The target is a DUF6922 domain-containing protein from Candidatus Woesebacteria.

Target sequence: MSKIPKNLQGILWSRNINSLDLQKDKNYIVHQILAYGGWDHLTWLLDNYKLDKIKDVFTQHPAKDYDERSFNFIQKILLKIPNADIDKRYYVKTYPRIIK

Starting binder sequence: SRLQREIEKAFETAAREARTDDEEEKARIRKEVEERLEEVREAREEEKRRVGAKEARRIFMRIFRAFYEKYEERMDNEAMAFLALDLFDIAAN

Structure prediction before any mutation:
């Protein structure tokens, strides 16, 4: 696919979009768009990653970037993940980090 | 458009299921939801042939967003949540 569009720079704020690689940086790109992006950004994500891949990134590489509403949408609507298979404390910013 | 009309019918049908407590009636309405989803799939395929897959997804997402926001406060209802999942799965493909 083509270069990452400029309108994503605002939600990919910790990296220059010209330096990002869709494969190598997929965990960052996926989480930033899911947590902070709007509907147009989500549409771009679907154009560039299969839903299976998005689900793999979300579940296998959690990031604590979400609020309750965005996590609920991603879990239940976008990815269809059962409550038994996920722990929102790894994702939602208002919960304490899980200490090992 | 046909796509918008079919998506609206699916949301309306799921809303009826959500308001129903009788399990036999819920089962009948759920079957109707499945029929609505098949019409949505067909309408999406027509749109893909007309404007291409990328533009069709953009159009679908805009329509889905409008209806999701309209029914958003009811998304915790199981029937409405499953409908949104099915529609999003259609959009993703």

Every structure and outcome described here is a computational prediction, and none has been checked by experiment.

Problem: The parent, meaning the best design so far, is at first the starting minibinder. How does a variant with R57E in its helix 3 and F88R in its helix 4 compare?

Solution: It probably underperforms the parent. One substitution reverses a charge, and the other replaces an aromatic ring with a charged side chain. Neither design is placed reliably on the target, so contacts cannot show which change matters.

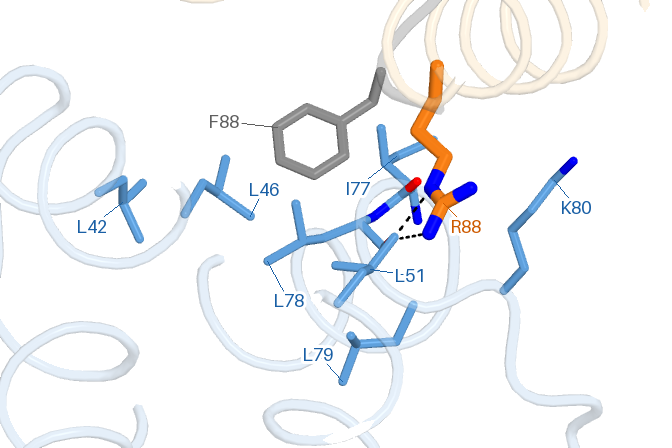
The binder's F88R near target L42, L46, L51 and L78, with the old side chain gray, the new one orange and target residues blue. Only one of the repeated predictions is pictured each time, with dashes for its possible hydrogen bonds; the description keeps to bonds found in a majority of the models.

Problem: Does R57K alone help the binder, hurt it, or make no difference?

Solution: It is predicted to hurt. Lysine keeps the positive charge but lacks arginine's broad, hydrogen-bonding guanidinium group. The binding mode remains uncertain, leaving no contacts to explain the decline.

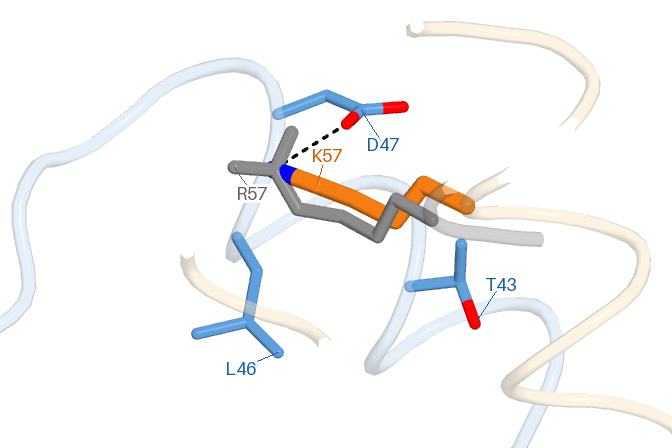
The binder's R57K beside target T43, L46 and D47.

Problem: Does F88Y undermine the parent's prospects against the target?

Solution: Yes, in the prediction it does. Tyrosine adds a polar hydroxyl to the binder's ring, but without a dependable complex there is no telling what that group meets.

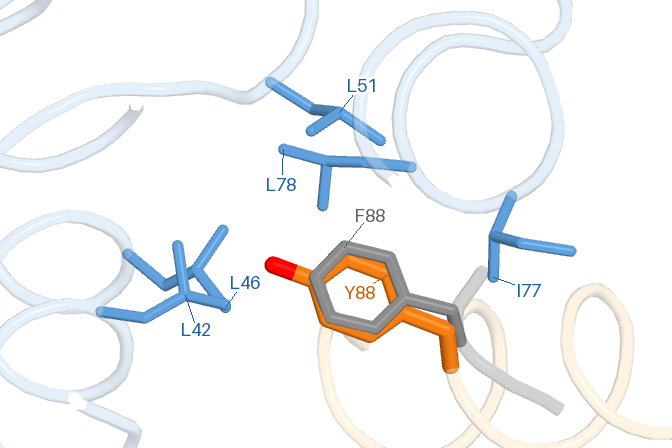
F88Y in the binder, with target L42, L46, L51, I77 and L78.

Problem: How does a binder with R57M measure up to the parent?

Solution: It probably falls short. Methionine offers a long, flexible side chain without the charge, and the binder still has no clear position on the target.

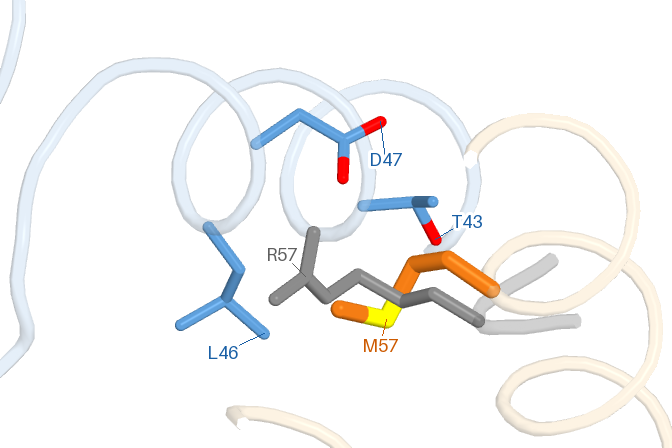
R57M in the binder, alongside target T43, L46 and D47.

Problem: Is R57G helpful, harmful or neutral for the binder?

Solution: Harmful, by the prediction. Glycine removes the side chain and generally makes helices less stable, though there is again no trustworthy interface to interpret. The starting design remains the parent.

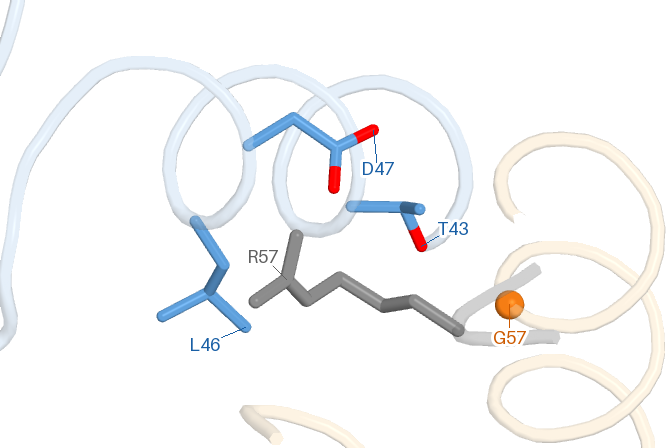
The binder's R57G near target T43, L46 and D47.

Problem: Do D76H, in a binder loop, and L85W, in helix 4, together set the parent back?

Solution: No, they bring a large predicted improvement, and this variant becomes the parent. The binder now has a well-defined position, with its W85 lying against target I77, L79 and K80. An indole ring can cover both hydrophobic side chains and the hydrocarbon stem of a lysine. Binder H76 makes no consistent contact with the target but could act indirectly, so the gain belongs to the pair.

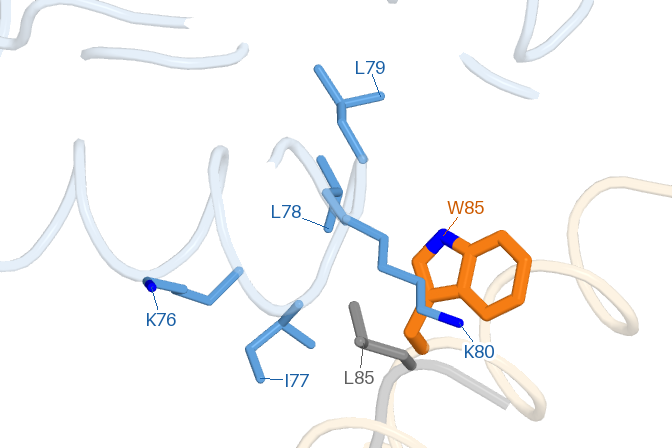
The binder's L85W beside the target stretch from K76 to K80.

Problem: How does R65I, in helix 3, affect the binder compared with this new parent?

Solution: It probably performs far worse. Binder R65 rests against target W39, and with isoleucine the complex is no longer well defined. Arginine's flat, positive end suits an aromatic face, an interaction that a short, branched hydrocarbon presumably cannot replace.

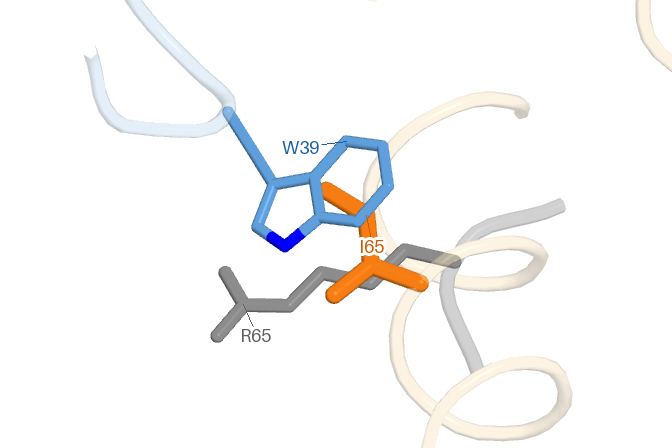
R65I in the binder, next to target W39.

Problem: Do R57M and F64R, both in binder helix 3, help, hurt or leave things level?

Solution: They are predicted to hurt badly. In the parent, R57 lies against target T43 and L46 and forms a salt bridge with target D47, while binder F64 contacts target W39. Methionine cannot make that bridge, and arginine puts a charge where a nonpolar ring sits. Either change could explain why the variant has no reliable placement.

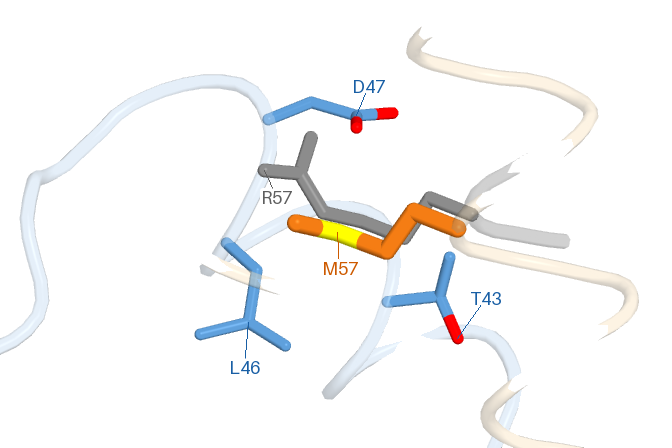
The binder's R57M, overlaid on the parent's pose, with target T43, L46 and D47.

Problem: Does W85D undermine what the parent already does well?

Solution: Yes, the computed setback is large. Binder D85 still touches target K80 and adds a salt bridge to it, but gives up tryptophan's contacts with target I77 and L79. Elsewhere, binder F82 leaves target K80, and binder F88 loses target L51 while gaining F73 and I77. The new charge pair apparently does not compensate for this rearrangement.

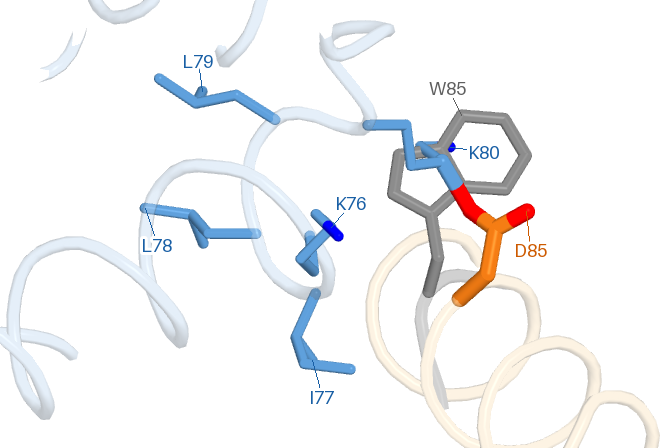
W85D in the binder, with target I77, L79 and K80 among the residues shown.

Problem: How does a binder combining R57Y in helix 3 with A84W in helix 4 fare against the parent?

Solution: It probably fares much worse. Tyrosine cannot reproduce the salt bridge from binder R57 to target D47. Binder A84 already touches target I77 with only a methyl side chain, so tryptophan may crowd that spot. The binding mode becomes uncertain, and the two effects cannot be separated.

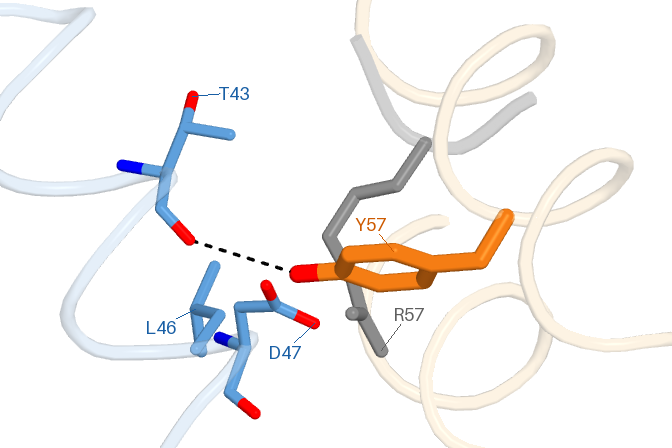
The binder's R57Y near target T43, L46 and D47.

Problem: Is R57Y paired with E69F, also in binder helix 3, a gain, a loss or neutral?

Solution: A large predicted loss. Binder E69 only grazes target W39, and phenylalanine could in principle add aromatic packing there, but no dependable complex emerges. Both variants containing Y57 forfeit the bridge to target D47, a plausible shared cause, although neither isolates it.

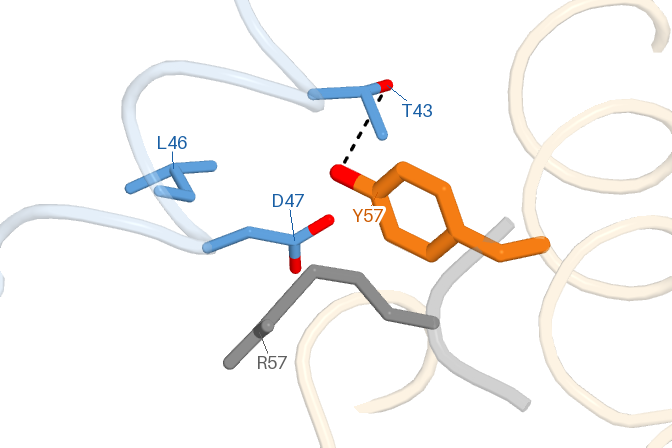
R57Y in the binder, shown with target T43, L46 and D47.

Problem: Does R57S on its own undercut the parent's strengths?

Solution: Yes, severely, according to the prediction. Serine is uncharged and probably too short to reach across target T43, L46 and D47, and the binder loses its defined position. As a single substitution, this is more direct evidence that arginine's reach and charge support the interface.

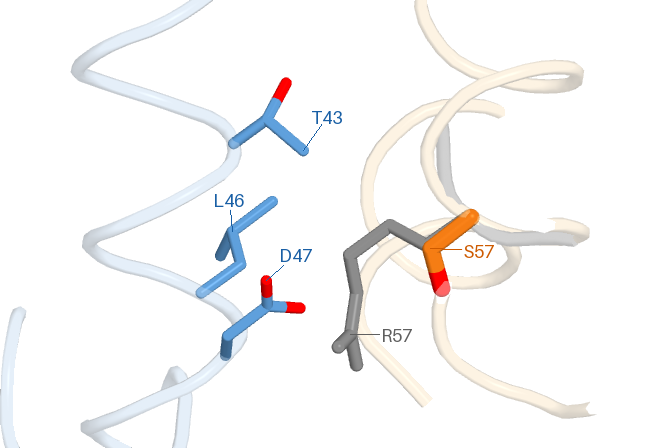
The binder's R57S, superimposed on the parent's pose, beside target T43, L46 and D47.

Problem: How does W85G affect the binder relative to the parent?

Solution: It probably outperforms the parent, and it is carried forward. Binder G85 only brushes target I77 and K80, and binder F82 loses its contact with that lysine. However, binder D86 and D89 now both form salt bridges with target K80. Removing the side chain may let the lysine reach these aspartates, so the benefit seems to come through neighbouring residues.

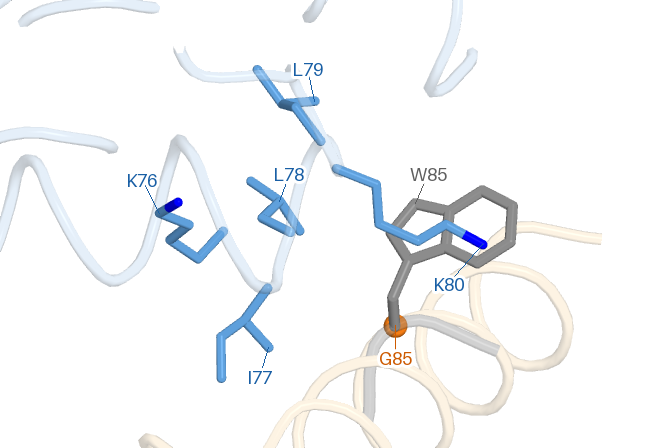
W85G in the binder, alongside target residues K76 to K80.

Problem: Does F88L, in binder helix 4, help, hurt or change nothing?

Solution: It is predicted to help, and the variant becomes the parent. Binder F88 contacts target L42 and L78, whereas leucine keeps L78 and exchanges L42 for F73. Both side chains are hydrophobic, so the advantage probably lies in shape, with leucine fitting this nonpolar patch more comfortably than a rigid ring.

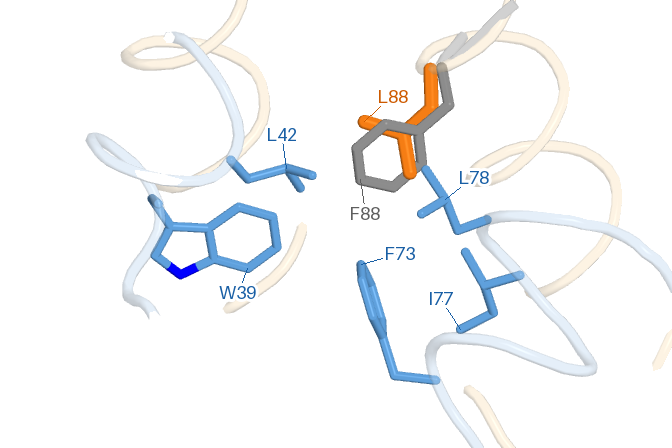
The binder's F88L with target W39, L42, F73, I77 and L78.

Problem: Does G85L work against what this parent achieves?

Solution: Yes, the predicted decline is steep. Binder G85 makes only glancing contact with target I77 and K80, and restoring the original leucine leaves the complex poorly defined, even with binder H76 and L88 present. Leucine might obstruct the salt bridges to target K80. Size alone cannot be the explanation, since the larger tryptophan is accommodated in an earlier parent.

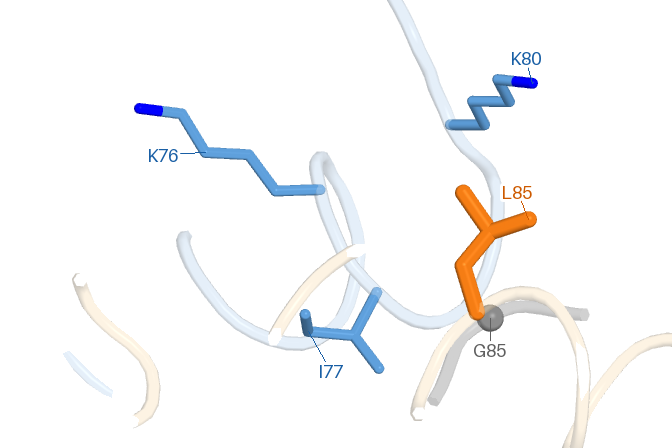
G85L in the binder, near target K76, I77 and K80.

Problem: How does a binder with L88V compare with the parent?

Solution: It probably underperforms, so the parent stands. Valine keeps the contact with target L78 but loses F73. Binder M75 also loses target I77, while binder A84 gains a contact with it. Valine is shorter than leucine and less favorable in a helix, and either property may contribute.

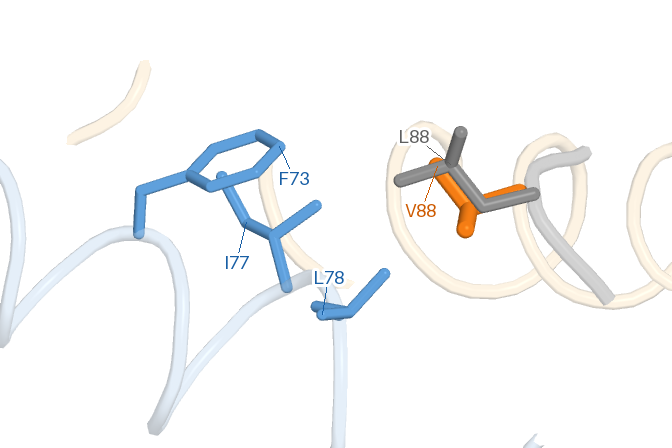
The binder's L88V beside target F73, I77 and L78.

The best design overall carries D76H, L85G and F88L relative to the start, and is predicted to be far better than it.

Final binder sequence: SRLQREIEKAFETAAREARTDDEEEKARIRKEVEERLEEVREAREEEKRRVGAKEARRIFMRIFRAFYEKYEERMHNEAMAFLAGDLLDIAAN

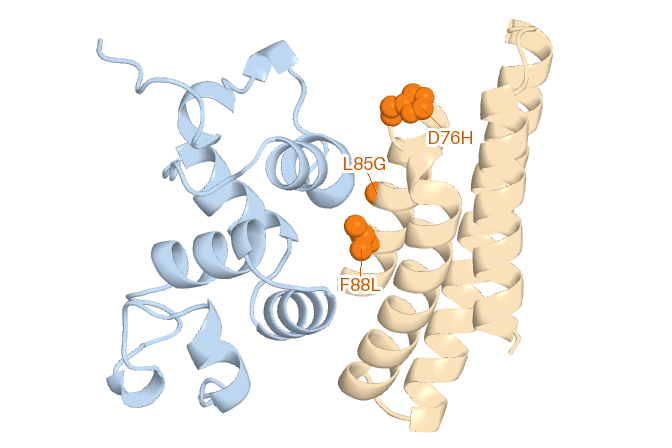
The whole final complex, with the target pale blue, the binder pale orange and side chains that differ from the start as orange spheres.

Against this target, the predictions favor a binder that covers a hydrophobic helical surface and pairs with the charges beside it. In binder helix 3, position 57 calls for arginine, which lies along target T43 and L46 and bridges to D47. Binder M61 supplies flexible nonpolar packing against target W39, L42, T43 and L46. The binder's aromatic F64 and Y68 join its R65 around target W39, and Y68 also reaches target F73 and I77. Binder M75 touches target I77 too. The roles of M61, Y68 and M75 rest on modelled contacts alone.

In binder helix 4, the predictions favor leucine at 88, against target F73 and L78, over phenylalanine or valine. They favor glycine at 85, accompanied by salt bridges from binder D86 and D89 to target K80, while the binder's small A92 meets target L51. They argue against replacing binder R57, exchanging R65 for isoleucine, or putting leucine or aspartate at position 85.